The target was the UPF0102 protein SACS_1235 from Acetobacteraceae.

Target sequence: MAYQAGKQAEDAAAEFLARQGYTPLARRLRTPCGEIDLLVANDEWLLAIEVKQRTTLSEARYALSPQQSQRLLRAFAFILETRPDWQRPNTRLDVLVIDKTGRIEQIEDALRLY

Starting nanobody, numbered sequentially along the chain: QVQLVESGGGLVQAGGSLRLSCAASGLTDILLAMAWFRRAPGKEREFVAAIYLATGVTYYADSVKGRFTISRDHAKNTVSLQMNSLRPEDTAVYYCAALRLTGKTRLYPPSSYDYWGQGTRVTVSA

Predicted complex (target, then binder):
Amino acid sequence: MAYQAGKQAEDAAAEFLARQGYTPLARRLRTPCGEIDLLVANDEWLLAIEVKQRTTLSEARYALSPQQSQRLLRAFAFILETRPDWQRPNTRLDVLVIDKTGRIEQIEDALRLY
Amino acid sequence: QVQLVESGGGLVQAGGSLRLSCAASGLTDILLAMAWFRRAPGKEREFVAAIYLATGVTYYADSVKGRFTISRDHAKNTVSLQMNSLRPEDTAVYYCAALRLTGKTRLYPPSSYDYWGQGTRVTVSA
Repeated sequence: MAYQAGKQAEDAAAEFLARQGYTPLARRLRTPCGEIDLLVANDEWLLAIEVKQRTTLSEARYALSPQQSQRLLRAFAFILETRPDWQRPNTRLDVLVIDKTGRIEQIEDALRLY
Repeated sequence: QVQLVESGGGLVQAGGSLRLSCAASGLTDILLAMAWFRRAPGKEREFVAAIYLATGVTYYADSVKGRFTISRDHAKNTVSLQMNSLRPEDTAVYYCAALRLTGKTRLYPPSSYDYWGQGTRVTVSA
């Protein structure tokens, strides 16, 4: 079966975060409120990751639509409230943007940019 | 920015009841939880109760379990604290606090909370 482009981007994002010392907890995590692309953690942080793929990084600065932001926030809240084993002292929602050349930009705390 | 406004404080006799309300307004940050803290004269702020806003799950300090009930009404960003069987030791200024979804996650420490109201005084007479 042909390899899908979205999976390749998610694999690259997961490897990028692993090199930064984050342990993957879940991929394509479904909740009643929406789906989280990646959930990763270290000792101090639990990160929800939205993976975006664009032709250039300048186009990728569009982080999240208001509607998508609400769905992701509701999903993340549900996870925090129902999975105490995954809780860490700090939480954040980031966007990882991957361009066609394979470069990755991490937009930390992406919802604060709106 | 988010603003929290408490109401419902006052003077009540021991054994009585009082209901506090907290309304959040301002910027539309997603909140993980809202909580009540209190400060008695000469003491530090102490946790009273908290509620997760997505699921409605509640937590209580041992000193108030069975007497106080935190609830959210059908309007988001508004919580209430029903206080029954009040005792003189419940006398305090009660503060509403809100915890943003992203940031700290622990419910009991006051340092976790991003937003605070100015407080409403509750006095319980013997």

All structures and outcomes here were computed rather than measured, so real binding may differ.

## Candidate 1: Y52K

Y52, in the binder's CDR2, rested against target E81. With Y52K, predicted binding went down. Lysine still touched E81 and small contacts appeared elsewhere, but binder L32 lost target L80. A complementary charge apparently could not make up for the tyrosine, and the starting design remained the parent sequence.

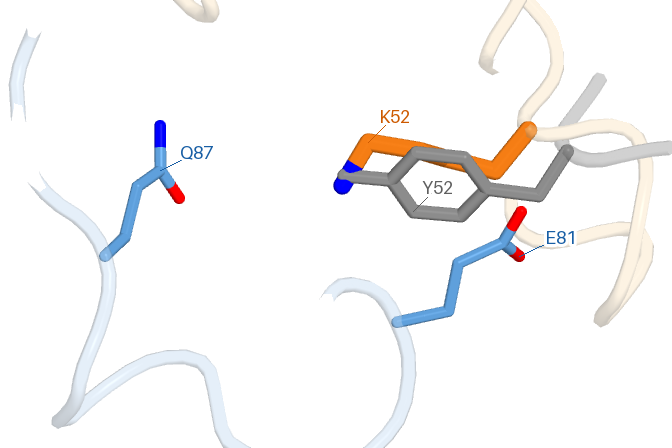
Y52K beside target E81 and Q87, with the old side chain gray, the new one orange and target residues blue. Dashes in these pictures mark polar contacts in a single prediction; the text goes by what most predictions agree on, which may be fewer bonds.

## Candidate 2: K104T

K104, in the binder's CDR3, only grazed target P89 and N90. The K104T candidate was predicted to bind more weakly than the parent sequence. It had no reliable bound position, and the lysine's faint contacts did not explain the loss.

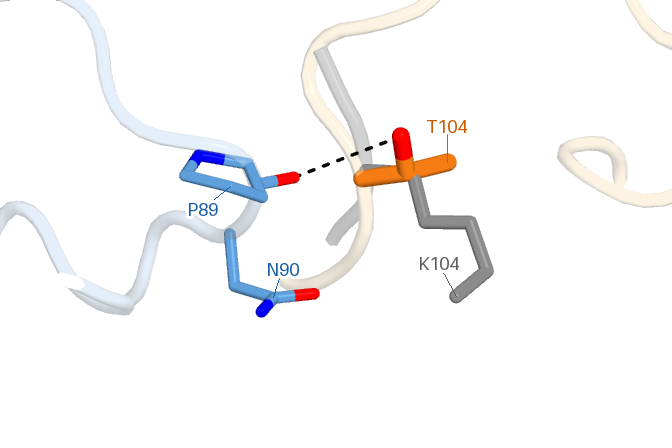
K104T near target P89 and N90.

## Candidate 3: Y52L

Y52L replaced the aromatic ring lying against target E81 with a branched aliphatic side chain. The mutant was expected to bind far less avidly than the parent sequence. Its placement was uncertain, perhaps because leucine offered neither tyrosine's reach nor its polar tip.

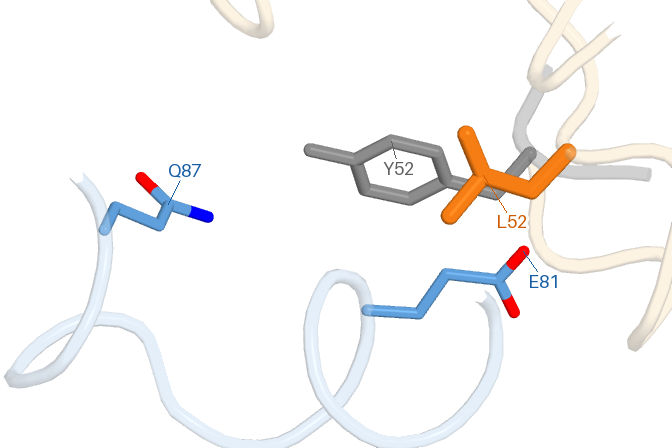
Y52L with target E81 and Q87.

## Candidate 4: L101Y

L101, in the binder's CDR3, nestled against target helix residues L73, F76 and A77, while its backbone hydrogen-bonded to target T91. L101Y was modelled as probably looser than the parent sequence. No dependable complex emerged, suggesting that this hydrophobic patch did not readily accommodate a large, polar-tipped ring.

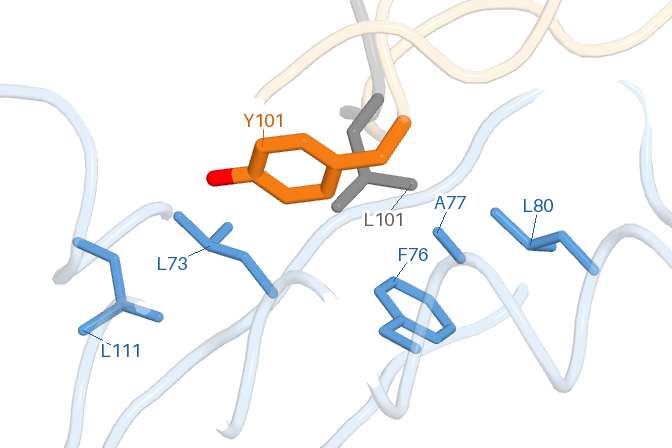
L101Y among target L73, F76, A77 and L80.

## Candidate 5: L32F

In CDR1, binder L32 touched A77, L80 and E81 on the target helix. L32F seemed to hurt predicted binding. The new contacts were unresolved, but the rigid ring may have been too bulky for the space leucine occupied.

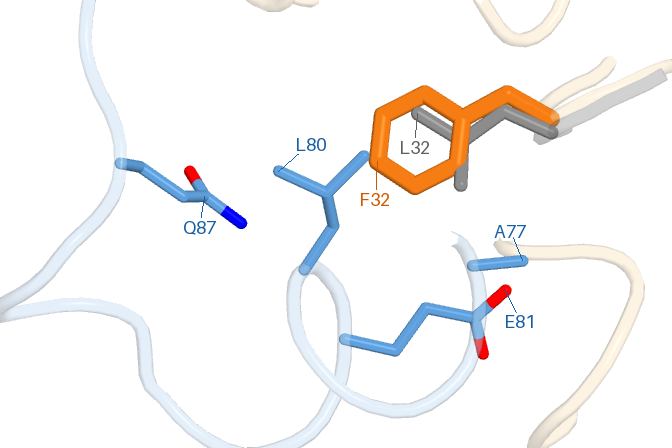
L32F beside target A77, L80 and E81.

## Candidate 6: L101M

L101M put an unbranched side chain where leucine had met target L73, F76 and A77. Predicted binding fell, and the binder could not be placed with confidence. Since methionine is also hydrophobic, the patch probably favored a compact, branched shape as well as nonpolar character.

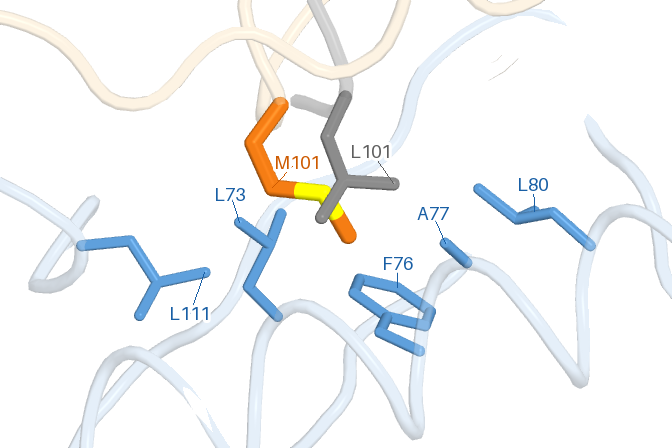
L101M among target L73, F76, A77 and L80.

## Candidate 7: T102Y

T102, in the binder's CDR3, leaned on R92 in a target strand. Evaluating T102Y gave weaker computed binding than the parent sequence. The bound arrangement was unclear, though a large ring might have disturbed the neighboring backbone hydrogen bonds to target T91.

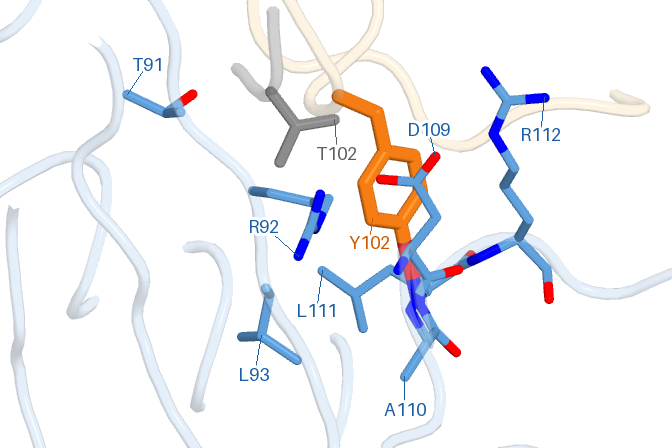
T102Y near target T91, R92, L93 and D109.

## Candidate 8: Y52F

Y52F removed only the hydroxyl from the tyrosine beside target E81. This mutant was expected to hold the target far more weakly than the parent sequence did. No trustworthy geometry resulted. The hydroxyl therefore appeared important, although the parent's contacts did not reveal why.

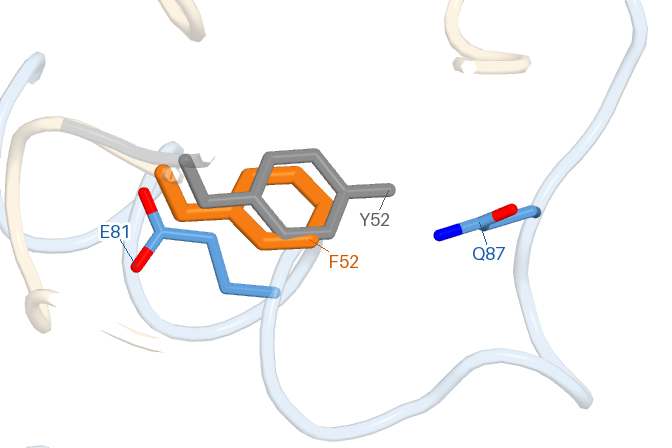
Y52F with target E81 and Q87.

## Candidate 9: R106W

R106, in the binder's CDR3, made no consistent contact with the target. R106W was predicted to be tighter than the parent sequence. Tryptophan lay against target loop residues Q87, R88 and P89, and binder T105 shifted its packing from target T91 to Q87 and P89. The broad indole probably supplied a useful packing surface, and removing a positive charge near target R88 may also have helped. R106W was carried forward.

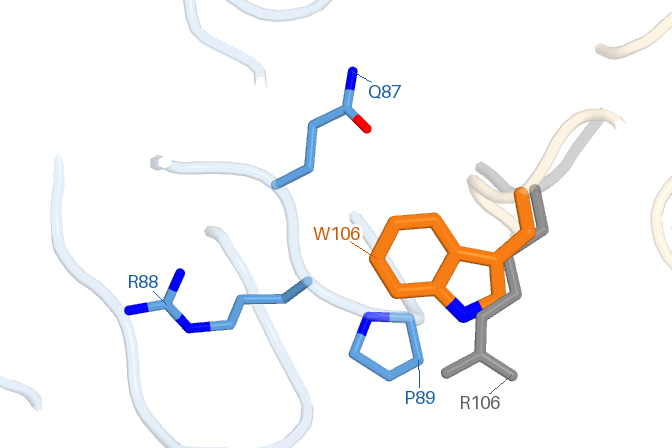
R106W beside target Q87, R88 and P89.

## Candidate 10: Y52I

In the new parent sequence, binder Y52 touched target E81 and also hydrogen-bonded to target Q87. Y52I appeared to damage predicted binding severely and left the binder's position in doubt. Isoleucine's short, nonpolar side chain could not make that hydrogen bond and probably packed differently too.

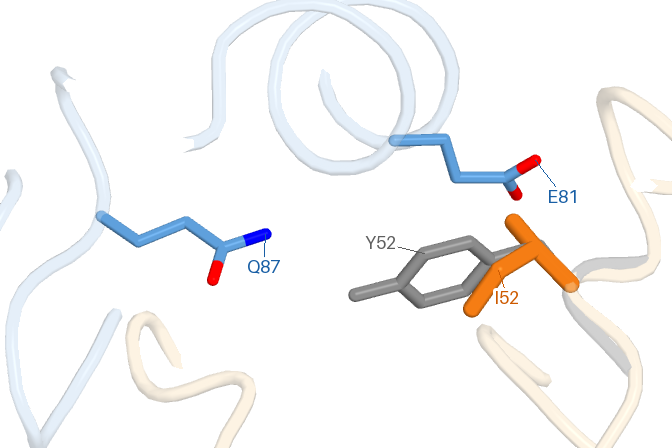
Y52I laid onto the earlier design's pose, with target E81 and Q87.

## Candidate 11: T55V

T55, in the binder's CDR2, touched target E81 and hydrogen-bonded to it through both side chain and backbone. With T55V, predicted binding went up. Valine gave up the hydroxyl bond, kept the backbone one and reached target F78. The backbones of binder G56 and V57 now also bonded to E81, although binder L32 lost contact with it. Added hydrophobic packing and a backbone cradle for the carboxylate likely outweighed the losses. T55V joined the parent sequence.

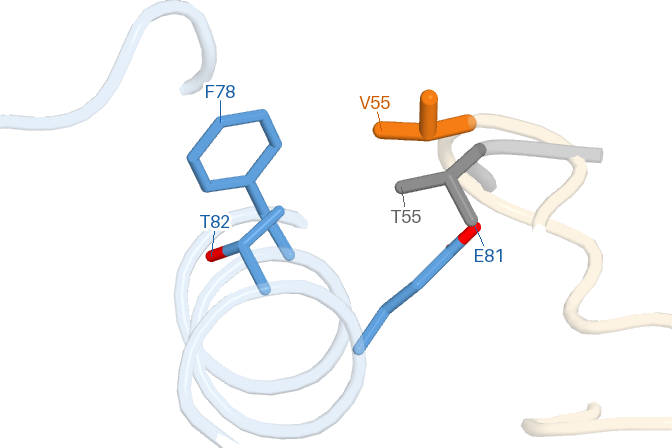
T55V near target F78, E81 and T82.

## Candidate 12: L101I

L101I moved the branch point of the side chain facing target L73, F76 and A77. This candidate was computed to bind more strongly than the parent sequence. Isoleucine kept those partners and the backbone bond to target T91. Elsewhere, binder D29 gained a hydrogen bond to target Q70, binder T102 and T105 reached target F76 and N90 respectively, and binder I30 left target L73. Branching nearer the backbone may have seated the loops better. The substitution was kept.

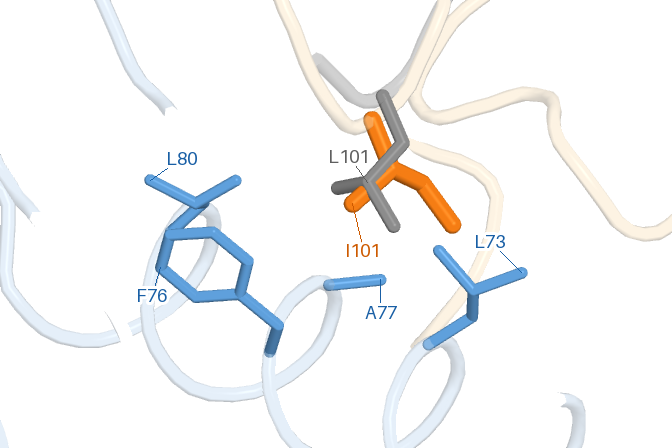
L101I among target L73, F76, A77 and L80.

## Candidate 13: Y52R

Y52R introduced a positive charge where tyrosine lay against target E81. The mutant was expected to bind far less avidly than the parent sequence, and no credible complex formed in the prediction. As with lysine, opposite charge seemed a poor replacement for tyrosine's shape and hydroxyl.

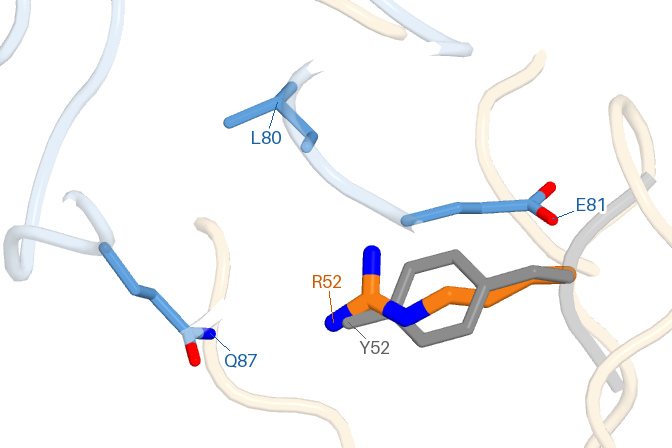
Y52R near target L80, E81 and Q87.

## Candidate 14: T105N

T105, in the binder's CDR3, hydrogen-bonded to target Q87, R88 and P89 and lay against P89, N90 and T91. T105N came out as probably tighter than the parent sequence in the prediction. Asparagine retained the backbone bonds to Q87 and P89, the side-chain bond to the R88 backbone and the T91 packing. The position's other contacts disappeared, as did that between binder T102 and target F76. An amide may suit this loop's exposed backbone, but the contacts alone did not explain the gain. T105N entered the parent sequence.

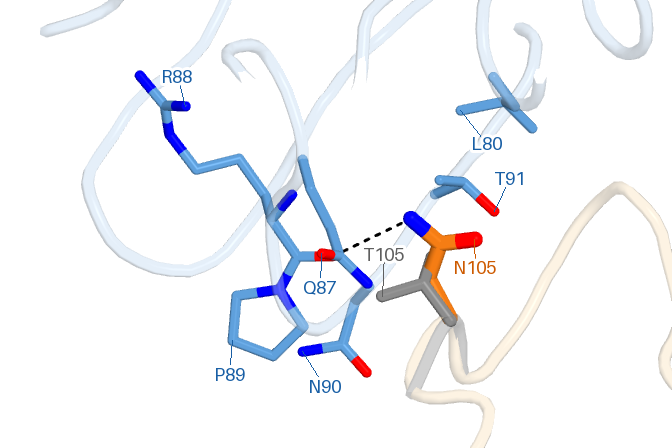
T105N alongside target Q87, R88, P89, N90 and T91.

## Candidate 15: V57I

V57, in the binder's CDR2, sat against target E81 and bonded to it through the backbone. V57I seemed to weaken modelled binding. Isoleucine lost the hydrogen bond and scarcely reached E81, so its extra bulk may have nudged the loop away.

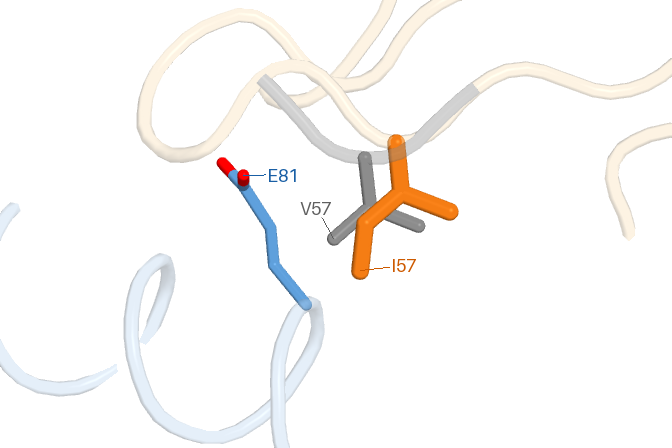
V57I beside target E81.

## Candidate 16: T102F

T102F placed a phenyl ring where threonine had touched target R92. Predicted binding dropped sharply. The ring contacted target L73, F76, T91, R92 and L93, but binder N105 lost its backbone bond to target Q87. The wider packing may have come at the cost of CDR3's overall fit.

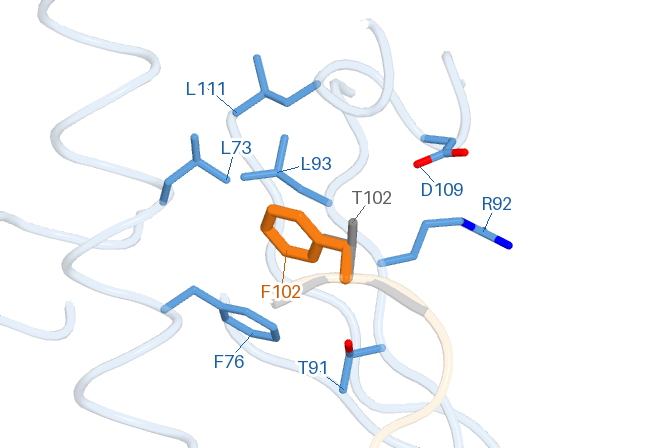
T102F among target L73, F76, T91, R92 and L93.

## Candidate 17: T102H

T102H exchanged the same threonine beside target R92 for a polar ring. This binder was predicted to be far weaker than the parent sequence. Histidine touched and hydrogen-bonded to target D109 and R112, while binder D29 lost target Q70 and binder I30 regained target L73. As with the other rings here, bulk probably unsettled the binder's seating.

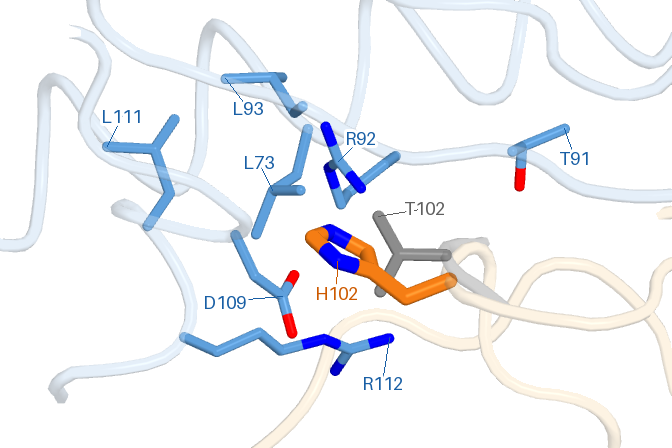
T102H near target R92, D109 and R112.

## Candidate 18: L31Q

L31, in the binder's CDR1, had no persistent target partner. L31Q was modelled as probably much looser than the parent sequence. Glutamine hydrogen-bonded to target E81 and the backbone of target A77, but the binder sat differently on the target. These bonds apparently belonged to a less favorable arrangement.

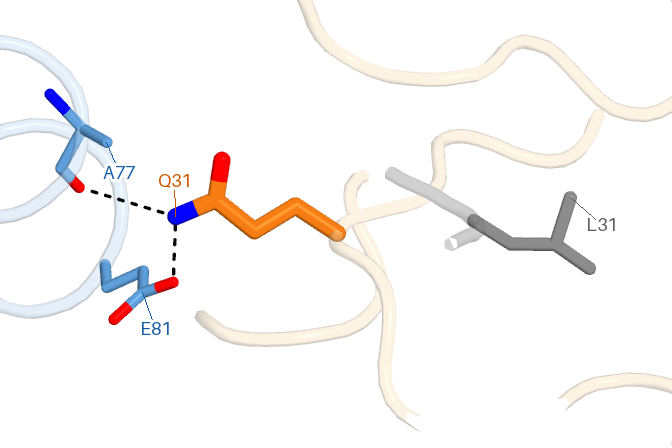
L31Q with target A77 and E81, the old binder laid onto the new pose.

## What the predictions favored

The best design combined T55V, L101I, T105N and R106W. It had a confidently modelled interface and was predicted to bind far better than the starting nanobody.

Final sequence: QVQLVESGGGLVQAGGSLRLSCAASGLTDILLAMAWFRRAPGKEREFVAAIYLAVGVTYYADSVKGRFTISRDHAKNTVSLQMNSLRPEDTAVYYCAALRITGKNWLYPPSSYDYWGQGTRVTVSA

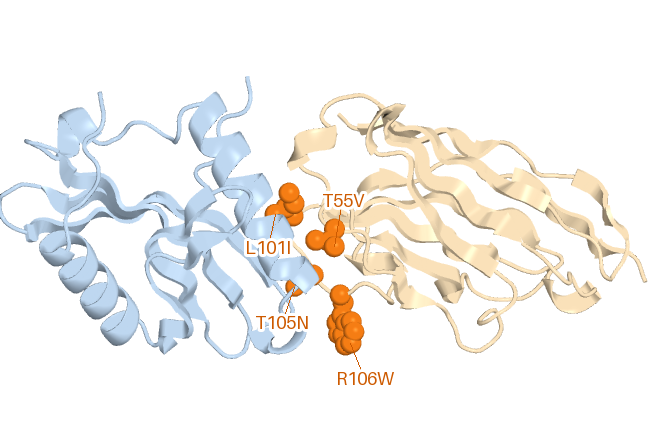
The whole final complex, with the target pale blue, the binder pale orange and side chains that differ from the start as orange spheres.

Along the target helix, the predictions favored compact, branched hydrophobic side chains: binder I101 against L73, F76 and A77, binder L32 against A77 and L80, and binder V55 against F78. Target E81 was best met by the backbone of binder residues 54 to 57, with valine at 57 and tyrosine at 52. Binder D29 and L27 added contacts with target Q70 and Y114, respectively.

Along target Q87 to R92, the favored CDR3 made backbone hydrogen bonds through I101, G103 and N105, with a small threonine at 102, lysine at 104 and an amide at 105. Tryptophan was preferred to arginine at 106, although its loop packing was not evident in the final complex.

The predictions argued against replacing binder Y52, even with a charge complementary to target E81. They also disfavored rings at binder positions 32, 101 and 102, methionine at 101, extra bulk at 57 and glutamine at 31. New contacts tended to help when they left the backbone hydrogen bonds and the binder's overall placement intact.